Mutating a nanobody against a fungal ubiquitin-like domain

The target was a ubiquitin-like domain-containing protein from Agaricomycetes incertae sedis.

Target sequence: MLVQVVTSTGEEVYFKIKRGTKLKKLQGAYAAKVGKDVNTFRFLYDGNRINDDDTPASLDMENDDTIDVMVEQVGGNV

Starting nanobody, numbered sequentially along the chain: QVQLVESGGGLVQAGGSLRLSCAASGSISSFKRAGWYRQAPGKQRELVAAITKSGNIFYADSVKGRFTLSRDNAKNTVYLQMNSLKPEDTAVYYCNVHSGKRYWGQGTQVTVSS

This is the structural model for those sequences.
């Protein structure tokens, strides 16, 4: 299934994952793509933080659903 | 097509308040999400607040407890109430709506003086 990740800057990134795959894997792949520690980001589905054991199936996600990425504790970047 | 018109920006002293408005020319009740981003000089654009299709609202940590996002379906308008403003809130604020496509407003300047 396709999942749209809307970045903290408002850009879109798509991931293809299985419904049984832990969303933690997607979070790690996103963090690696942008070159930052995964813990610098907060990942939300429908406004709620995604937990370590959540999957698309456990959250009843549909194809083309959106995950929002927010910066968790960004200080002082220039 | 959806057109977004932002208003409510301006110059305000630290500790003050402003309310931003984003009026949509189409129906925003069919959107996947709507929200506000901001971009300060020399910085990347960042998410400030968003409302989801189900009506859940979330905020950047830097604005929680100070900013309130709300929506008026009758007026097709999304509001951002900004309280306890700080100089670091100075930025151009952009309305963003997802409704099959992404739509951006023109931006409204918010300047917070110390």

All structures and changes in binding were computational predictions, and none was confirmed by measurement.

The first design, Arg33Phe/Tyr59Trp, was predicted to bind worse than the starting nanobody, which served as the reference. In CDR1, Arg33 had formed a salt bridge with the target's Asp68, while Tyr59 in CDR2 only grazed the target's Met70. Phenylalanine cannot supply that charge pairing, but the variant could not be placed reliably on the target, and neither mutation could be singled out.

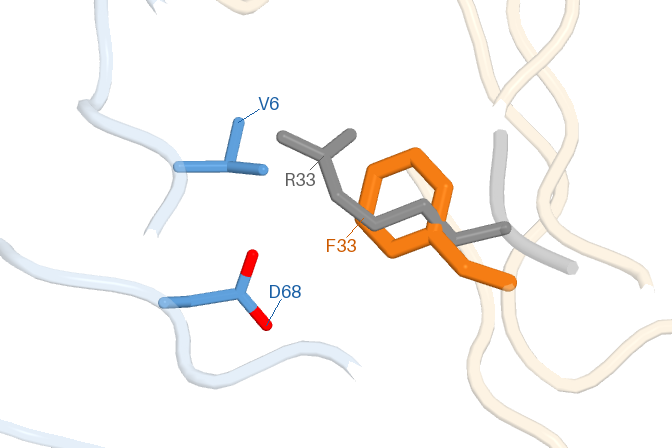
Arg33Phe near target Val6 and Asp68, with the old side chain gray, the new one orange and target residues blue. In every panel, a dashed line is a polar contact in that particular model; the text goes by what most predictions agree on, which may be fewer bonds.

Relative to the reference, Arg33Ser/Arg102Gly made an equivalent predicted binder. Ser33 hardly reached target Asp68. In CDR3, Gly102 gave up the arginine's salt bridge with target Glu12 and its contacts with Gly10, forming a backbone hydrogen bond to Glu12 instead. The binder's Tyr37 gained a hydrogen bond to the backbone of target Thr7. Neither salt bridge appeared indispensable here, perhaps because the new bonds compensated.

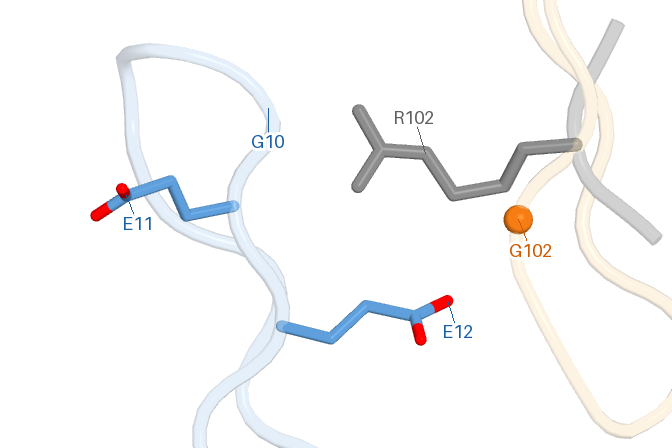
Arg102Gly beside target Gly10, Glu11 and Glu12.

With Thr52Gln/Tyr59Trp, the computed affinity fell. Thr52 in CDR2 had rested against Asp46, in a target loop, and hydrogen-bonded to it. No dependable model of the new complex emerged. Glutamine may have fitted poorly, but Tyr59Trp had now appeared in both weaker designs and could have been the cause.

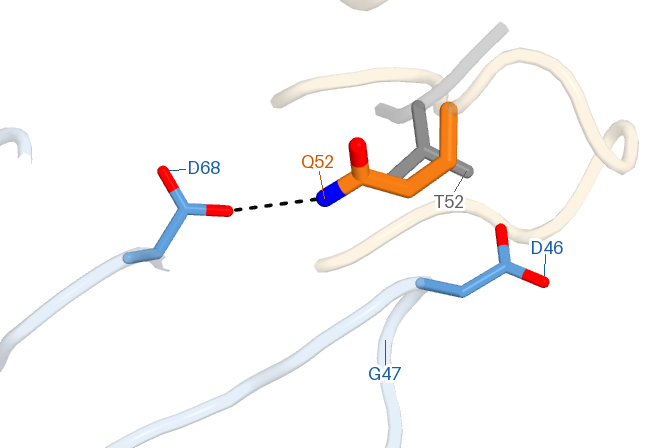
Thr52Gln near target Asp46, Gly47 and Asp68.

The Arg102Asp variant was modelled as neither stronger nor weaker than the reference. Reversing the charge replaced the salt bridge to target Glu12 with a like-charge pairing, but Asp102 hydrogen-bonded to target Gln4. The binder's Lys32 also gained salt bridges with target Glu62 and Asp65. These gains plausibly offset the loss.

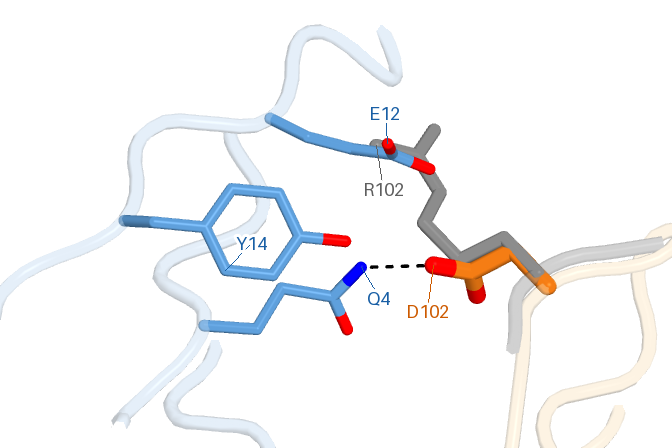
Arg102Asp near target Gln4, Glu12 and Tyr14, with the old binder laid onto the new pose.

Phe58Trp/Tyr59Phe was predicted to bind worse. Phe58 in CDR2 had lain against the target's Leu44, Gly47, Asp68 and Met70, and the variant had no well-defined placement. Tryptophan may have been too bulky for that surface, although the loss of the hydroxyl from the binder's Tyr59 could also have mattered.

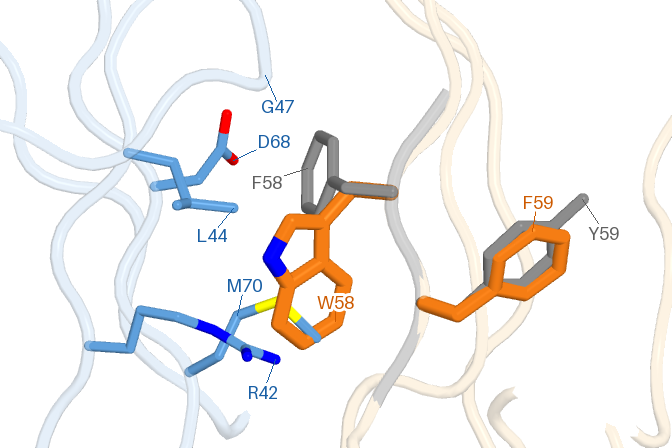
Phe58Trp/Tyr59Phe laid onto the earlier design's pose, near target Arg42, Leu44, Gly47, Asp68 and Met70.

Phe58Leu alone gave a predicted binder equivalent to the reference. The smaller side chain kept only the contact with target Asp68. Binder Asn56 lost a hydrogen bond to target Asp46, and binder Asp61 lost its salt bridge with target Arg42. Meanwhile, the binder's Lys32 and His98 gained hydrogen bonds to the target backbone at Asn63 and Asp64, respectively. An aromatic ring thus seemed unnecessary at position 58.

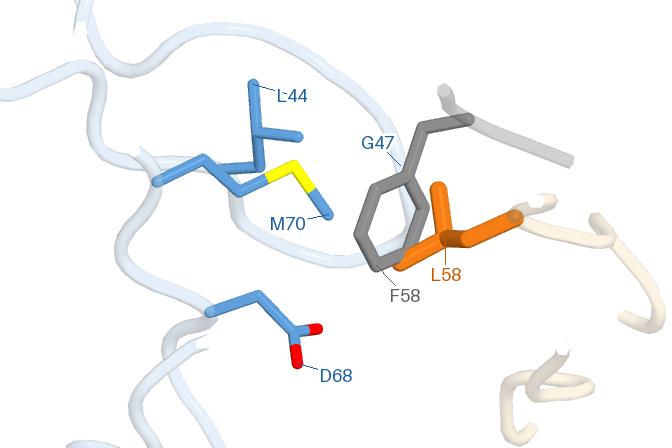
Phe58Leu near target Leu44, Gly47, Asp68 and Met70.

When the binder carried Asn56Phe, its predicted affinity dropped. Asn56 in CDR2 had hydrogen-bonded to both the side chain and the backbone of target Asp46. A phenyl ring can do neither, which probably explains the decline, though the new complex was too uncertain to show its contacts.

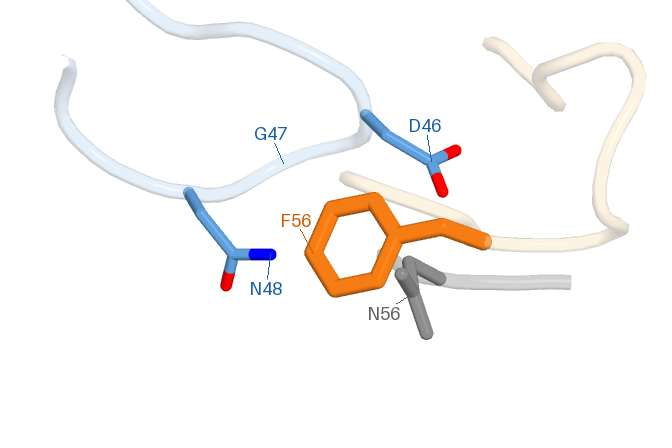
Asn56Phe beside target Asp46, Gly47 and Asn48.

Ser54Arg/Arg102Asp, built from the unchanged reference, was the stronger binder in the prediction. Ser54 in CDR2 had hydrogen-bonded to target Asp46. The longer arginine lay against that residue and reached the backbone of target Asp60, placing a positive charge among acidic loops. Asp102 again bonded to target Gln4, and binder Lys32 again paired with target Glu62 and Asp65. Since Arg102Asp alone had been neutral, the comparison pointed to Ser54Arg as the source of the gain, at least alongside Asp102. Both mutations were carried forward in the new reference.

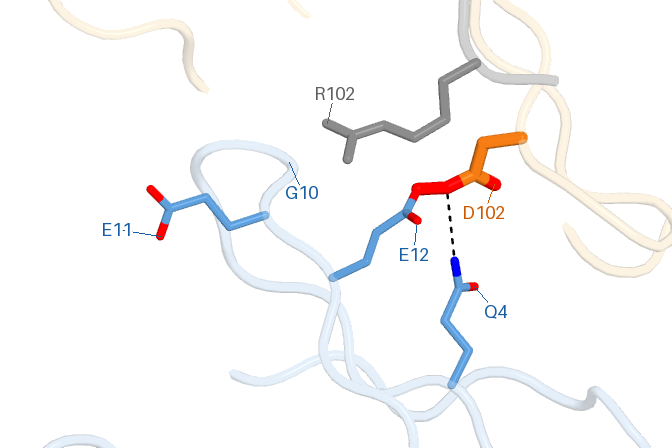
Arg102Asp near target Gln4, Gly10, Glu11 and Glu12.

Gly100Phe/Asp102Tyr was expected to bind about as well as this reference. Tyr102 removed the like-charge pairing with target Glu12, hydrogen-bonded to Gln4 and Thr66, and leaned on Val6 and Glu12. However, Phe100 in CDR3 found no lasting contact where glycine had made a backbone hydrogen bond to target Asp64, and binder Lys32 lost its salt bridges. The changes appeared to cancel, and the reference was retained.

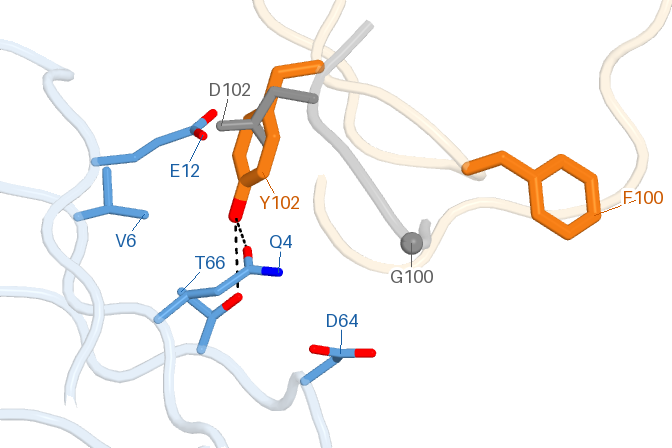
Gly100Phe/Asp102Tyr near target Gln4, Val6, Glu12, Asp64 and Thr66.

Relative to the reference, Arg54Ser/Phe58Tyr made a poorer predicted binder. Ser54 recovered its hydrogen bond to target Asp46 but no longer reached Asp60. Tyr58 kept the phenylalanine's contacts and added target Met70. The decline was consistent with the value of Arg54, although a cost from the tyrosine hydroxyl could not be excluded.

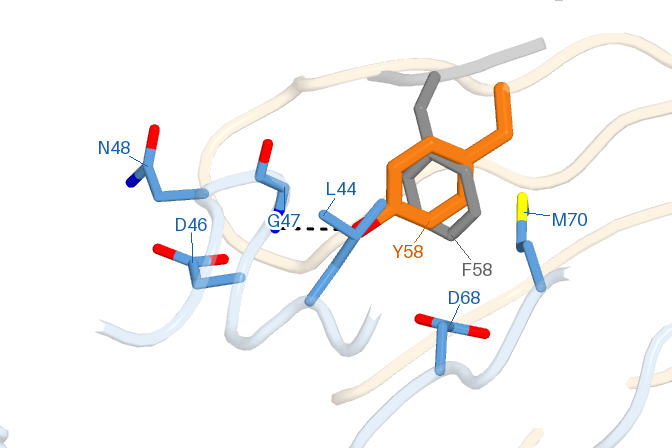
Phe58Tyr near target Leu44, Asp46, Gly47, Asn48, Asp68 and Met70.

With Lys32Tyr/Gly100Leu, the modelled affinity decreased. In CDR1, Tyr32 traded salt bridges with target Glu62 and Asp65 for contact with Asp64 and Thr66. Leu100 made no persistent contact, and the hydrogen bonds from binder Gly100 and His98 to target Asp64 both disappeared. A weakened hold on this loop was a possible cause, but it could not be assigned to either mutation.

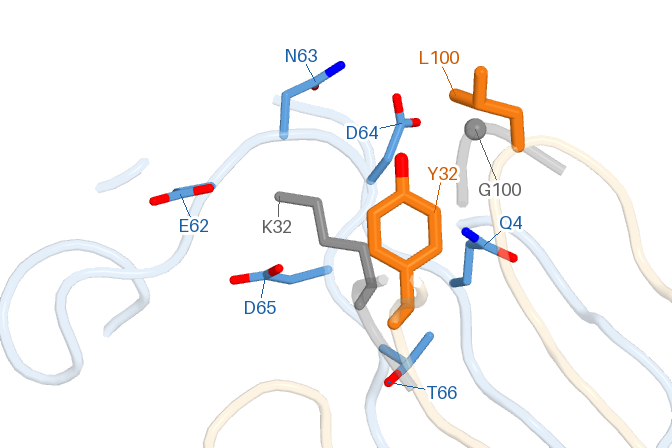
Lys32Tyr/Gly100Leu near target Gln4 and the stretch from Glu62 to Thr66.

Thr52Lys/Arg54Lys was computed to be weaker than the reference. Both original residues had touched target Asp46, and Arg54 had also bonded to the backbone of Asp60. The variant could not be positioned with confidence. Although lysines might seem suited to acidic loops, positive charge alone was apparently insufficient without the right shape and hydrogen-bonding geometry.

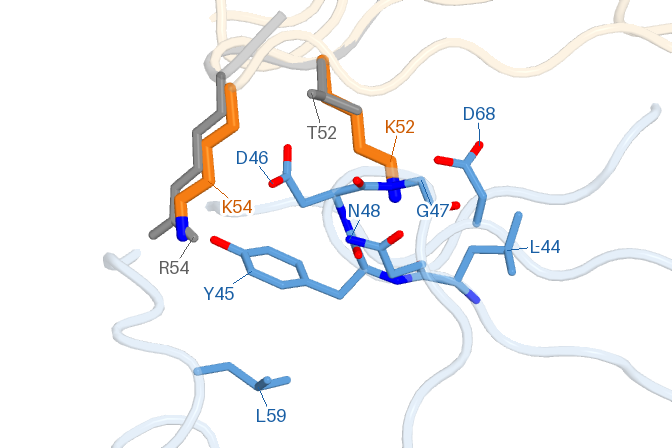
Thr52Lys/Arg54Lys laid onto the earlier design's pose, near target Leu44 to Asn48, Leu59 and Asp68.

Thr52His was predicted to bind better. Histidine gave up the threonine's hydrogen bond to target Asp46, but settled against Tyr45 and Asp46 and hydrogen-bonded to Asp65. Nearby, binder Arg54 gained a salt bridge with target Asp60, and binder Asn56 added a backbone hydrogen bond to target Asp46. The binder's Lys32 and Lys53 lost their salt bridges with target Asp65. The flat, polar imidazole ring seemed to link the two target loops while seating its neighbors better. This design became the reference.

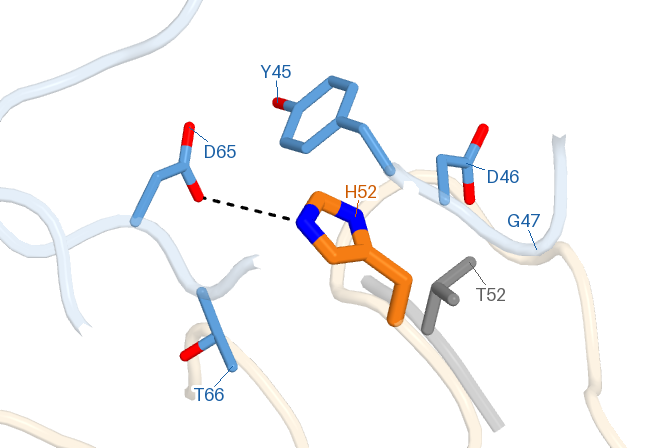
Thr52His near target Tyr45, Asp46, Gly47, Asp65 and Thr66.

Asn56Glu made a far poorer predicted binder than the new reference. Glutamate still touched target Asp46 and Gly47, but all the hydrogen bonds from position 56 were gone, and binder His52 lost its contacts with target Tyr45 and Asp65. Replacing a neutral hydrogen-bond donor with a carboxylate beside an aspartate probably introduced repulsion and disturbed the surrounding network.

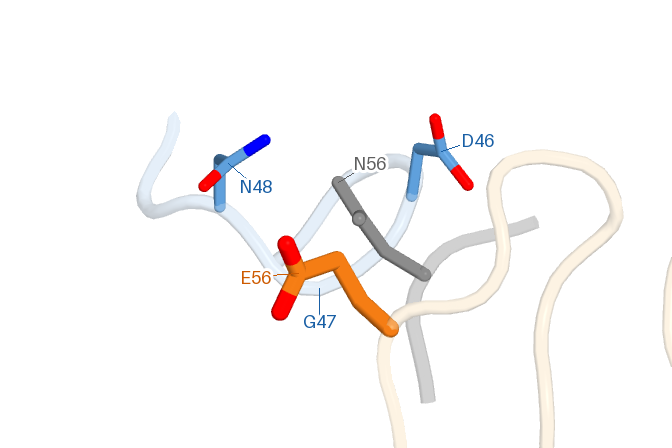
Asn56Glu beside target Asp46, Gly47 and Asn48.

When the binder carried Gly55Arg/Asn56Leu, its expected affinity fell sharply, and no reliable complex was obtained. Gly55 in CDR2 had only brushed target Asp46. Leucine resembles asparagine in size but lacks its hydrogen-bonding amide, so the result agreed with the other mutations at position 56. Replacing the flexible glycine may also have strained the binder's loop.

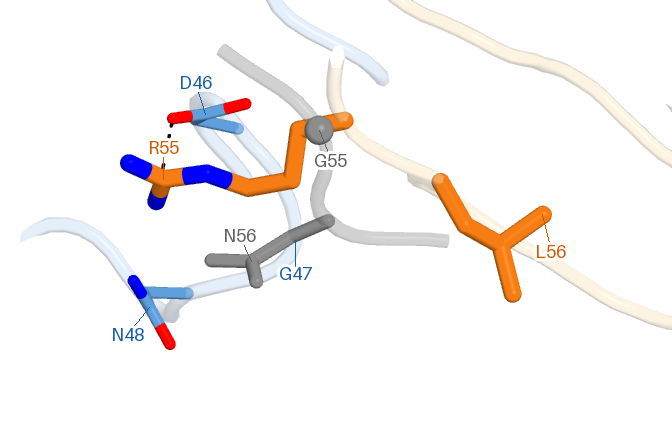
Gly55Arg/Asn56Leu beside target Asp46, Gly47 and Asn48.

The Arg33Leu/Asp102Gln variant was much weaker in the prediction, with no trustworthy placement. Arg33 had contacted target Val6 and Thr66 while pairing with Asp68, and Asp102 had bonded to target Gln4. Position 102 had accepted varied side chains, which cast suspicion on Leu33. Yet Ser33 had been tolerated in an earlier background, so loss of the salt bridge was not a complete explanation.

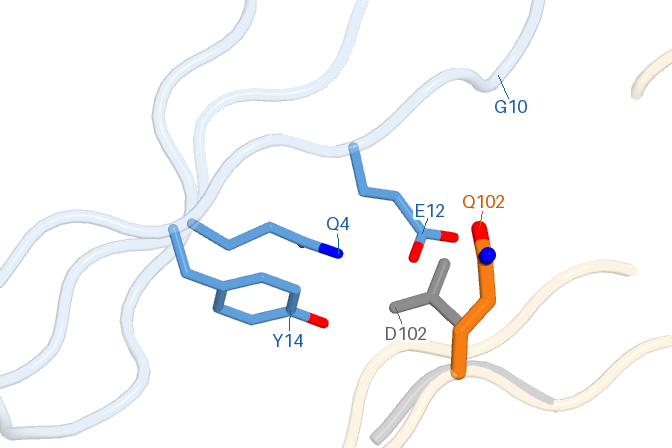
Asp102Gln laid onto the earlier design's pose, near target Gln4, Gly10, Glu12 and Tyr14.

Arg33Lys/Arg54Asp was predicted to bind far worse, and its position on the target was unresolved. Lys33 preserved the charge that had paired with target Asp68. Asp54, however, replaced an arginine that had engaged target Tyr45, Asp46 and Asp60. Repulsion from those aspartates was a likely contributor, although the two mutations were not separated.

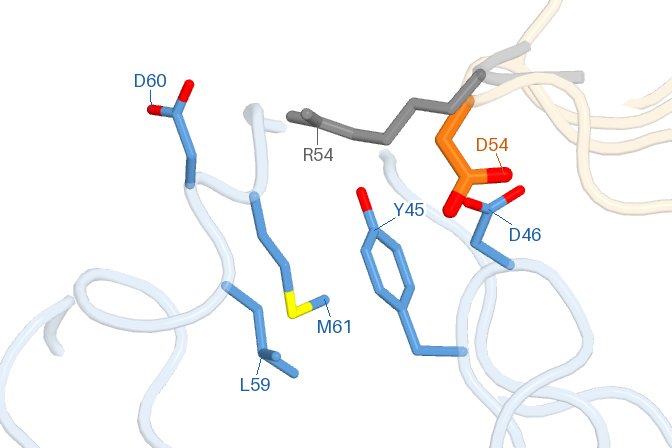
Arg54Asp laid onto the earlier design's pose, near target Tyr45, Asp46, Leu59, Asp60 and Met61.

Relative to the reference, Lys32Ile/Phe58Ile made a better predicted binder. Ile32 lay against target Asp64 and Asp65, giving up a salt bridge with Glu62 and a hydrogen bond to the Asn63 backbone. Ile58 touched target Asp68 in place of Leu44 and Met70. The binder's His98 and Gly100 also lost contacts with target Asp64. These changes did not readily explain the gain, and neither isoleucine could be credited alone. Both were carried forward in the new reference.

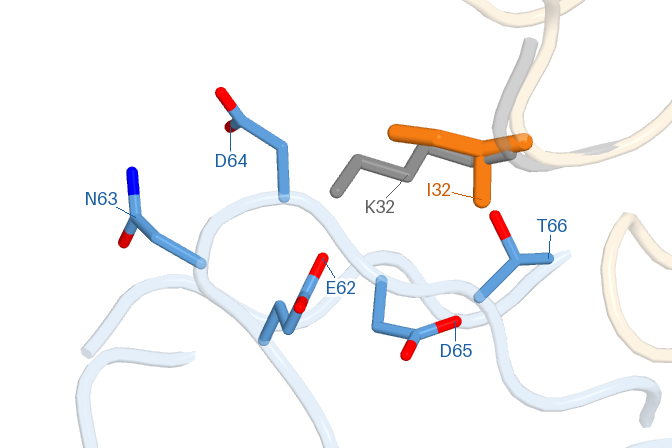
Lys32Ile beside the target stretch from Glu62 to Thr66.

With Gly100Asp, the computed affinity held steady. Gly100 now made only marginal contact with target Asp64, and the aspartate formed no stable interaction, so there was probably little to gain or lose. The reference was kept.

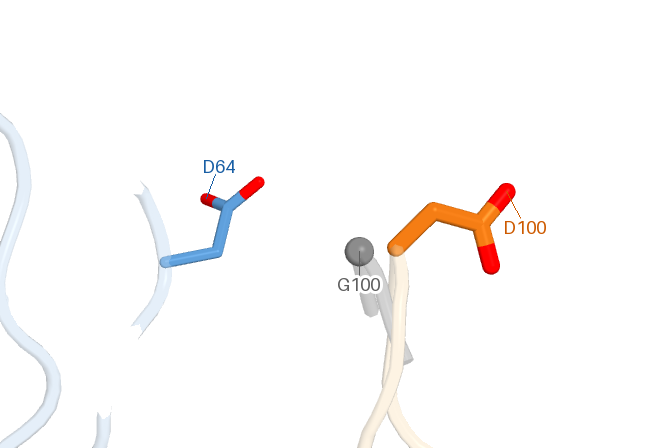
Gly100Asp near target Asp64.

The best design overall combined Lys32Ile/Thr52His/Ser54Arg/Phe58Ile/Arg102Asp. It was predicted to bind far better than the starting nanobody, although confidence in its modelled interface was only moderate.

Best sequence: QVQLVESGGGLVQAGGSLRLSCAASGSISSFIRAGWYRQAPGKQRELVAAIHKRGNIIYADSVKGRFTLSRDNAKNTVYLQMNSLKPEDTAVYYCNVHSGKDYWGQGTQVTVSS

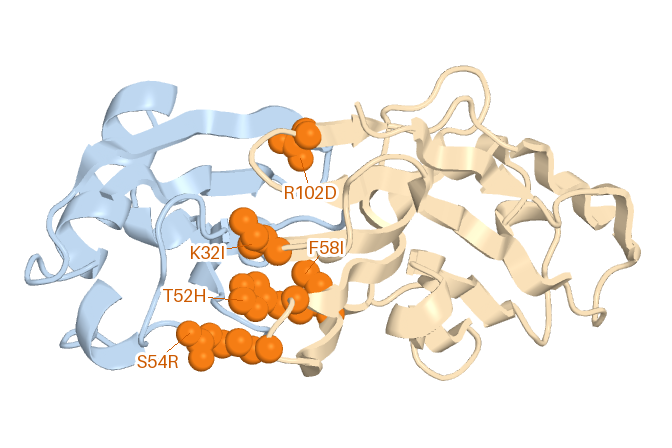
The final complex, with the target pale blue, the binder pale orange and the side chains that differ from the start as orange spheres.

The predictions favored a binder whose CDR2 gripped the target's acidic loops around Asp46 and from Asp60 to Asp65. This called for a polar ring at binder position 52 (histidine), a long, positive hydrogen-bond donor at 54 (arginine) and a small neutral amide at 56 (asparagine). Isoleucines at binder positions 32 and 58 were favored as a pair. In support, binder Arg33 paired with target Asp68, and framework residues Tyr37, Gln44, Arg45 and Leu47 held the target segment from Ser8 to Gly10. Binder position 102 tolerated varied chemistry, while the side chains tried at 100 found no steady partner.

The predictions argued most clearly against acidic or hydrophobic replacements for the binder's Asn56. With less certainty, because the mutations came in pairs, they also disfavored giving up Arg54, placing lysine or glutamine at 52, putting larger aromatic groups at 58, altering Tyr59, and replacing Arg33 in the improved interface.